# Reading a Nanobody Interface, One Swap at a Time

The target is a leucine rich repeat variant protein from bacteria, and the binder is a nanobody, a small single-domain antibody. Residues are numbered sequentially along each chain.

Target sequence: MKQVPREYIRVGRPDVTESTLNGFVIDGEDMVRRRIAESERATAEMLEKLAGDHSRAVRKAVAANKSTPLSVLKILARDFDVDVRFSMAENNNLPESVLFILAKDENPYVSARAQAALARKAS

Starting binder sequence: EVQLVESGGGLVQPGGSLRLSCVGSGRISDLYYVGWYRQAPGQEPEFLARILFNGIINYADSVKGRFTISRDLAKSTVYLQMDYLKPEDTAVYYCNALDDGPDGEAWGQGTQVTVSS

The starting design sits mostly against target helices, with a few loop residues at the edge. From CDR1, Y32 packs against the target's S71 and I75, while Y33 covers I75 and R78. From CDR2, R50 forms a salt bridge with D79, F53 rests on E48 and I75, I56 covers K49 and G52, and N54 and N58 hydrogen-bond to the backbone of E48 and G52. N58 also touches F80, as does F47 from the framework. From CDR3, L98 packs on I75 and R78, and E105 pairs with R78.

The structures and the outcomes below are all computed; none has been tested in the lab. Each design makes one swap in the running best, which changes only when a swap ranks higher.

## 1. I56E

I56 is a greasy CDR2 residue packed on the target's K49 and G52. Could a negatively charged glutamate do better beside that lysine?

Prediction: the swap is expected to hurt, and the running best stays as it was. The model finds no placement it trusts, so no new contacts can be read. Probably the spot rewards a greasy side chain more than a charged one.

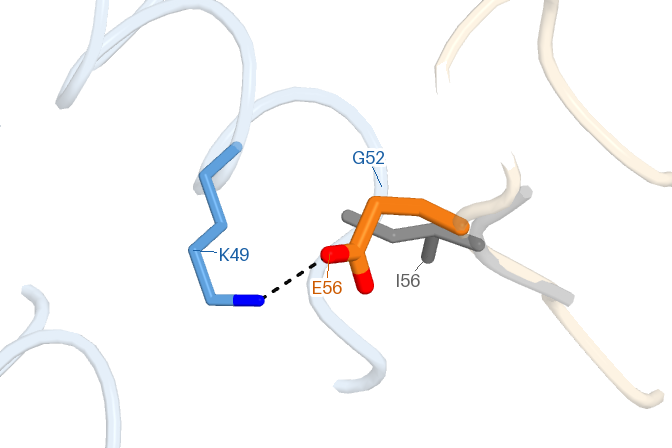
The I56E swap beside target residues K49 and G52, with the old side chain in gray, the new one in orange and the target in blue. These views use one predicted model apiece and draw its polar contacts as dashes; the discussion ignores those that don't recur across predictions.

## 2. Y33W

Y33, in CDR1, packs on the target's I75 and R78. Would tryptophan, a larger aromatic, cover them better?

Prediction: this design ranks far lower, so Y33 is kept. The binding pose is no longer predicted with confidence. Tryptophan's extra bulk may be more than this site can hold.

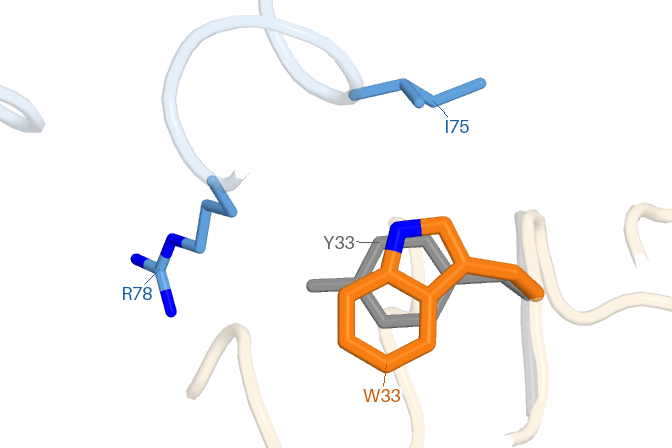
The Y33W swap near target residues I75 and R78, with the variant laid onto the earlier design's pose.

## 3. R50L

R50, in CDR2, forms a salt bridge with the target's D79. What happens if a neutral, greasy leucine takes its place?

Prediction: the swap is expected to hurt badly, and R50 remains. The model cannot settle on a reliable pose. Leucine has no charge to offer D79, which likely accounts for at least part of the drop.

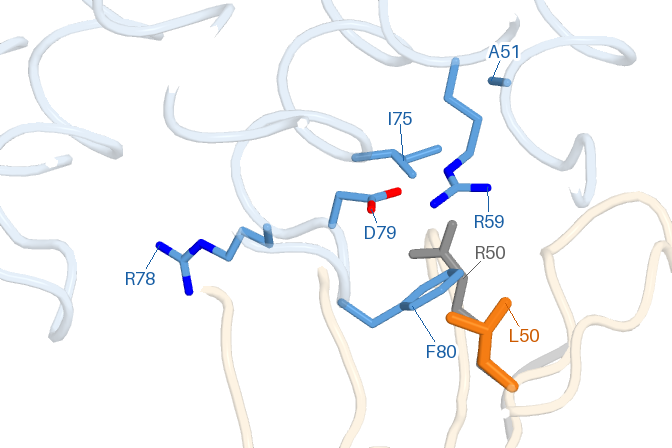
The R50L swap among target residues A51, R59, I75, R78, D79 and F80, with the variant laid onto the earlier design's pose.

## 4. F53S

F53, in CDR2, lies against the target's E48 and I75. Does the interface need that large aromatic ring, or will a small, polar serine serve?

Prediction: serine is expected to help, and F53S carries forward into the running best. Yet S53 makes no lasting contact with the target, and the neighboring N54 loses its hydrogen bond to the backbone of E48. The contacts therefore don't explain the gain; they suggest only that the ring's packing was not essential.

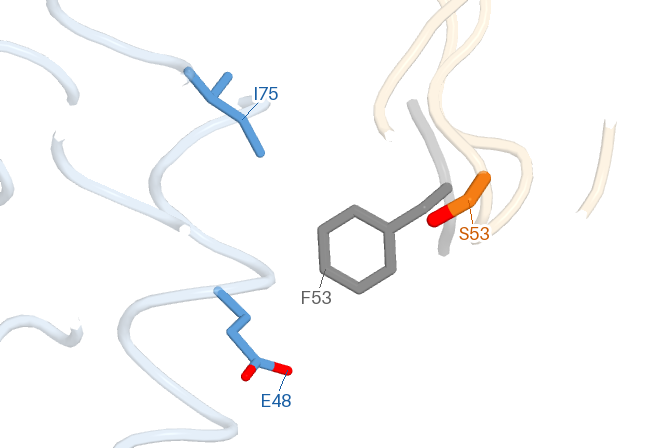
The F53S swap near target residues E48 and I75.

## 5. L52G

L52, also in CDR2, makes only a glancing contact with the target's G52. Can glycine, with no side chain beyond a hydrogen, stand in for it?

Prediction: binding is predicted to diminish sharply, and L52 stays. No dependable pose emerges. The small contact cannot account for so large a drop; glycine's added flexibility may disturb the loop, though that is a guess.

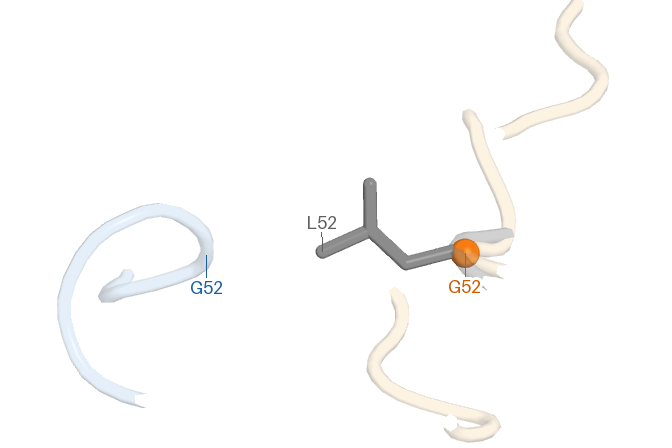
The L52G swap near target residue G52, with the variant laid onto the earlier design's pose.

## 6. I56V

I56 still covers the target's K49 and G52. Valine is just as greasy but slightly smaller. Is that close enough?

Prediction: the design ranks far lower, and isoleucine is retained. V56 still packs on G52 but loses K49, which fits its smaller size. Elsewhere, the binder's R50 no longer sits near the target's R59, a like charge. One lost contact seems a thin explanation for such a large fall.

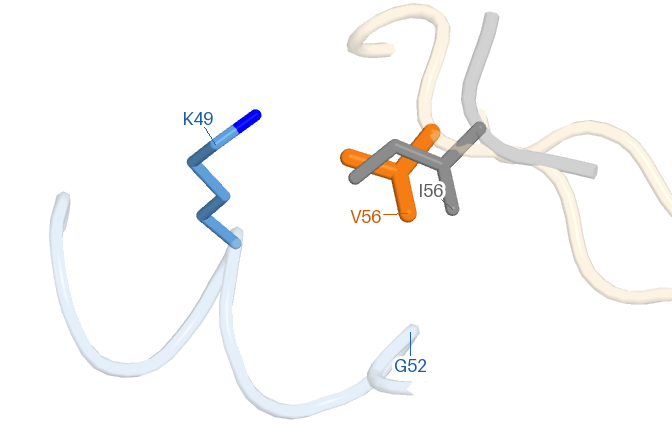
The I56V swap beside target residues K49 and G52.

## 7. Y32L

Y32, in CDR1, packs on the target's S71 and I75. Does the position need an aromatic ring, or can leucine fill it?

Prediction: leucine is expected to boost binding, and Y32L joins F53S in the running best. L32 touches the same two residues. Over in CDR3, the binder's D100 gains a salt bridge with the target's K74 and a hydrogen bond to it from its own backbone. That new pairing of opposite charges may be part of the benefit.

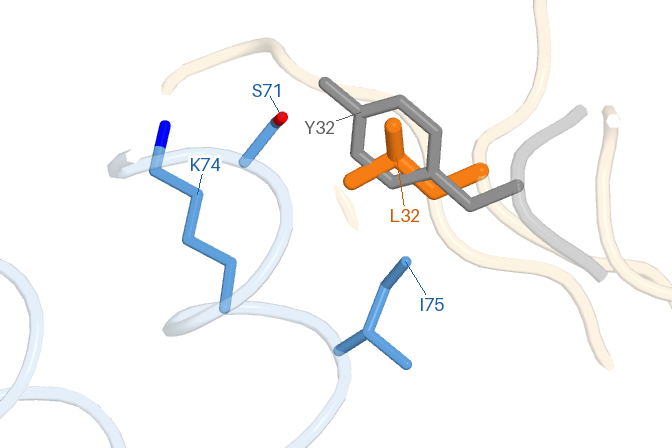
The Y32L swap near target residues S71, K74 and I75.

## 8. E105S

E105, in CDR3, packs on the target's R78 and forms a salt bridge with it. How much does the design depend on that charge pair?

Prediction: almost nothing changes, so the running best keeps E105. The uncharged S105 only grazes R78. The salt bridge probably adds little here, even though opposite charges suit each other.

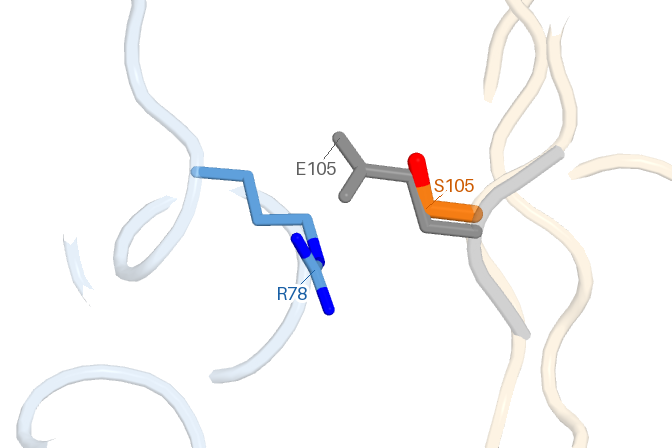
The E105S swap beside target residue R78.

## 9. N58S

N58, in CDR2, hydrogen-bonds to the backbone of the target's G52 and packs on F80. Could serine, smaller but still polar, do the same work?

Prediction: the two designs rank about level, and N58 stays. S58 keeps F80 but loses the bond to G52. Around it, the binder's R50 trades its D79 salt bridge and F80 packing for a hydrogen bond to the backbone of R78, Y33 also reaches R78, and N54 bonds to the backbone of E48. These gains may offset the losses.

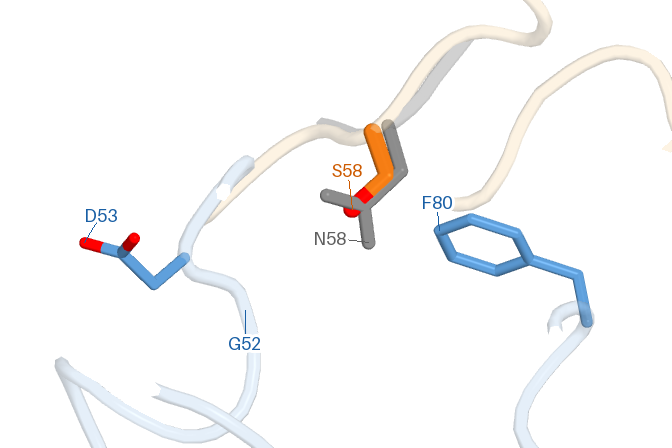
The N58S swap near target residues G52, D53 and F80.

## 10. L32I

L32 now packs on the target's S71 and I75. Isoleucine has the same size and greasiness, but branches closer to the backbone. Does that matter?

Prediction: the swap is expected to hurt badly, and leucine holds its place. The model offers no pose worth trusting. Since size and polarity match, side-chain shape is the likeliest difference, though no contacts are available to confirm it.

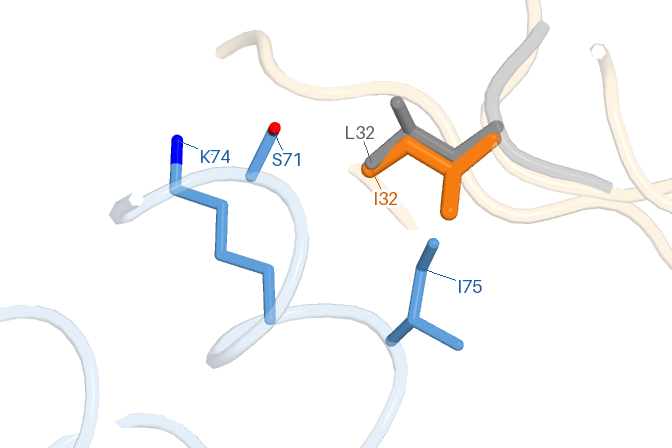
The L32I swap near target residues S71, K74 and I75, with the variant laid onto the earlier design's pose.

## 11. I56Y

I56 packs on the target's K49 and G52. Would a larger, aromatic tyrosine cover more of the surface?

Prediction: this design falls far below the running best, which is unchanged. Y56 covers E48 and K49 but leaves G52. The binder's L52 gains I75 and N58 packs on G52, while L32 loses S71 and R50 loses its salt bridge with D79. Tyrosine's size probably forces this rearrangement.

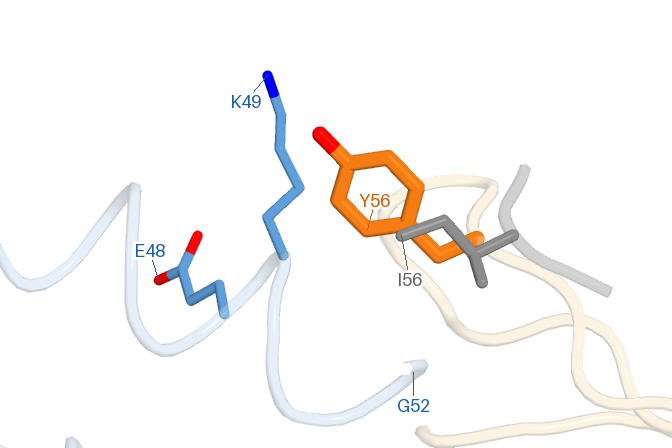
The I56Y swap near target residues E48, K49 and G52.

## 12. L98D

L98, in CDR3, packs on the target's I75 and R78. Might a negative aspartate gain more from the arginine than it loses at the isoleucine?

Prediction: binding is predicted to diminish greatly, and L98 remains. The placement becomes too uncertain to interpret. A charged group is a poor match for greasy I75, and any attraction to R78 apparently does not make up for it.

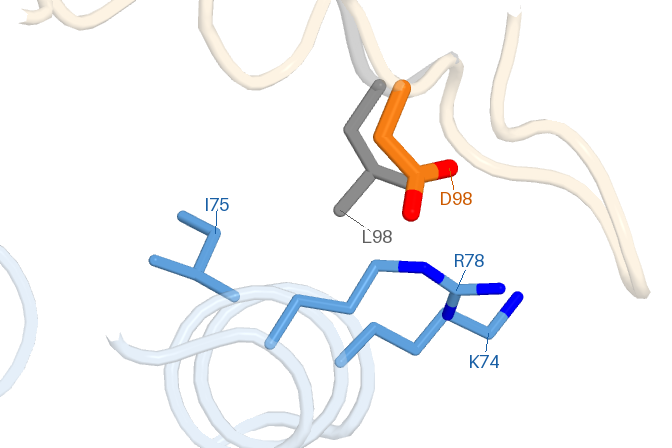
The L98D swap near target residues K74, I75 and R78, with the variant laid onto the earlier design's pose.

## 13. L52N

L52 brushes the target's G52 and I75. Could a polar asparagine turn that light touch into something stronger?

Prediction: the design ranks far lower, so leucine is kept. N52 does hydrogen-bond to E48, but the whole pose shifts. N54 also bonds to E48, I56 packs on it, and R50 bonds to the backbone of A51. In exchange, R50 gives up D79 and L32 gives up S71. The new polar contacts seem not to repay the lost ones.

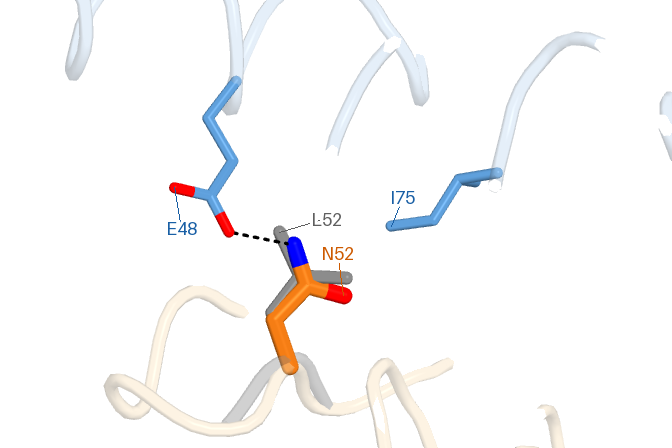
The L52N swap near target residues E48 and I75, with the old binder laid onto the new pose.

## 14. L98F

L98 still packs on I75 and R78. If a charge fails there, does a larger greasy side chain succeed?

Prediction: phenylalanine is expected to hurt badly, and the running best stands. Again, no pose is predicted with confidence. The ring is greasy enough, so its bulk is the more likely problem.

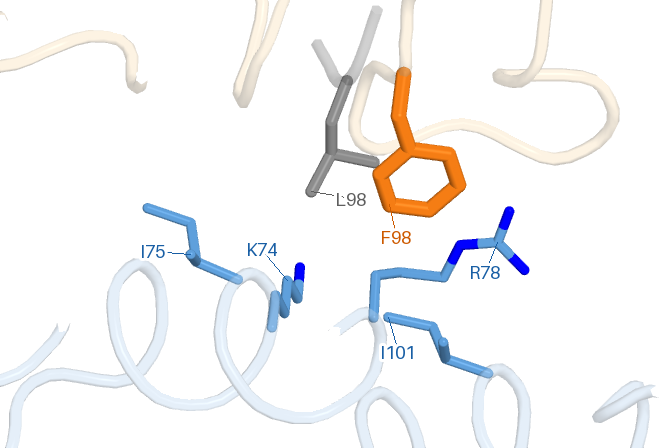
The L98F swap near target residues K74, I75, R78 and I101.

## 15. N58Y

N58 bonds to the backbone of G52 and packs on F80. Would tyrosine's ring gain more by packing on F80?

Prediction: the design drops far down the ranking, and asparagine stays. Y58 packs on both G52 and F80 but loses the hydrogen bond. Y33 gains R78, while R50 swaps its D79 salt bridge for a bond to the backbone of R78, and L32 loses S71. Serine caused a similar change at R50 without the penalty, so tyrosine's bulk is a likelier culprit.

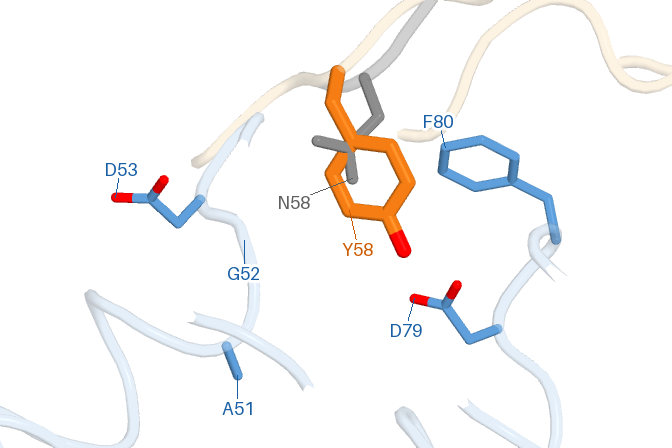
The N58Y swap near target residues A51, G52, D53, D79 and F80.

## 16. Y33F

In the running best, Y33 packs on the target's I75. Phenylalanine keeps the ring but drops the hydroxyl. Is that hydroxyl useful?

Prediction: the swap is expected to help, and Y33F enters the running best. F33 packs on both I75 and R78. Nearby, L32 moves from S71 to K74, and L98 lets go of I75. A less polar ring probably suits greasy I75 better.

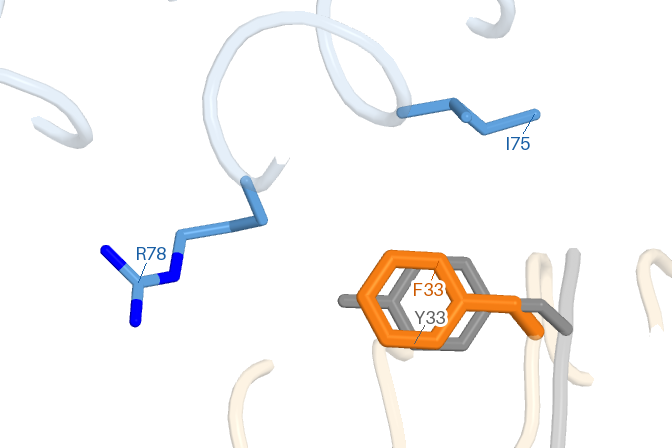
The Y33F swap near target residues I75 and R78.

## The final design

The best design overall carries F53S, Y32L and Y33F, and is predicted to rank far above the start, with a confident interface.

Final binder sequence: EVQLVESGGGLVQPGGSLRLSCVGSGRISDLLFVGWYRQAPGQEPEFLARILSNGIINYADSVKGRFTISRDLAKSTVYLQMDYLKPEDTAVYYCNALDDGPDGEAWGQGTQVTVSS

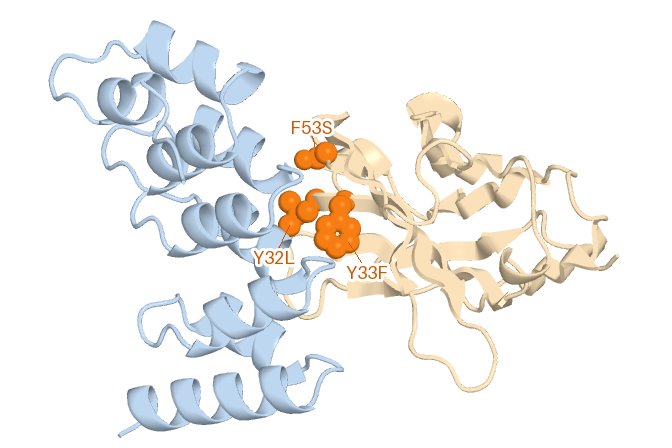
The whole final complex, with the target in pale blue, the binder in pale orange and the side chains that differ from the start as orange spheres.

## What this target wants from a binder

The predictions favor a greasy center around the target's I75. Position 33 does best with a phenylalanine-sized ring, without a hydroxyl or tryptophan's bulk. Position 32 prefers leucine to tyrosine, and isoleucine is no substitute. Position 98 also favors leucine over a charge or a larger ring.

In CDR2, I56 suits K49 and G52 better than anything smaller, larger or charged that was tried. L52 touches little, yet neither glycine nor asparagine replaces it. Position 53 needs no large aromatic; serine ranks higher, for reasons the contacts leave open. Position 58 accepts a small polar residue but not tyrosine.

Charge matters unevenly. R50 is worth keeping opposite D79, though the N58S design holds its rank without that salt bridge. D100 pairs with K74 in the final design, but no swap tested it directly. E105 pairs with R78, yet serine does about as well.

The main things to avoid are extra bulk at positions 33, 56, 58 and 98, and negative charge at 56 and 98. Even a conservative swap deserves its own test: by these predictions, exchanging leucine for isoleucine, or isoleucine for valine, can cost a great deal.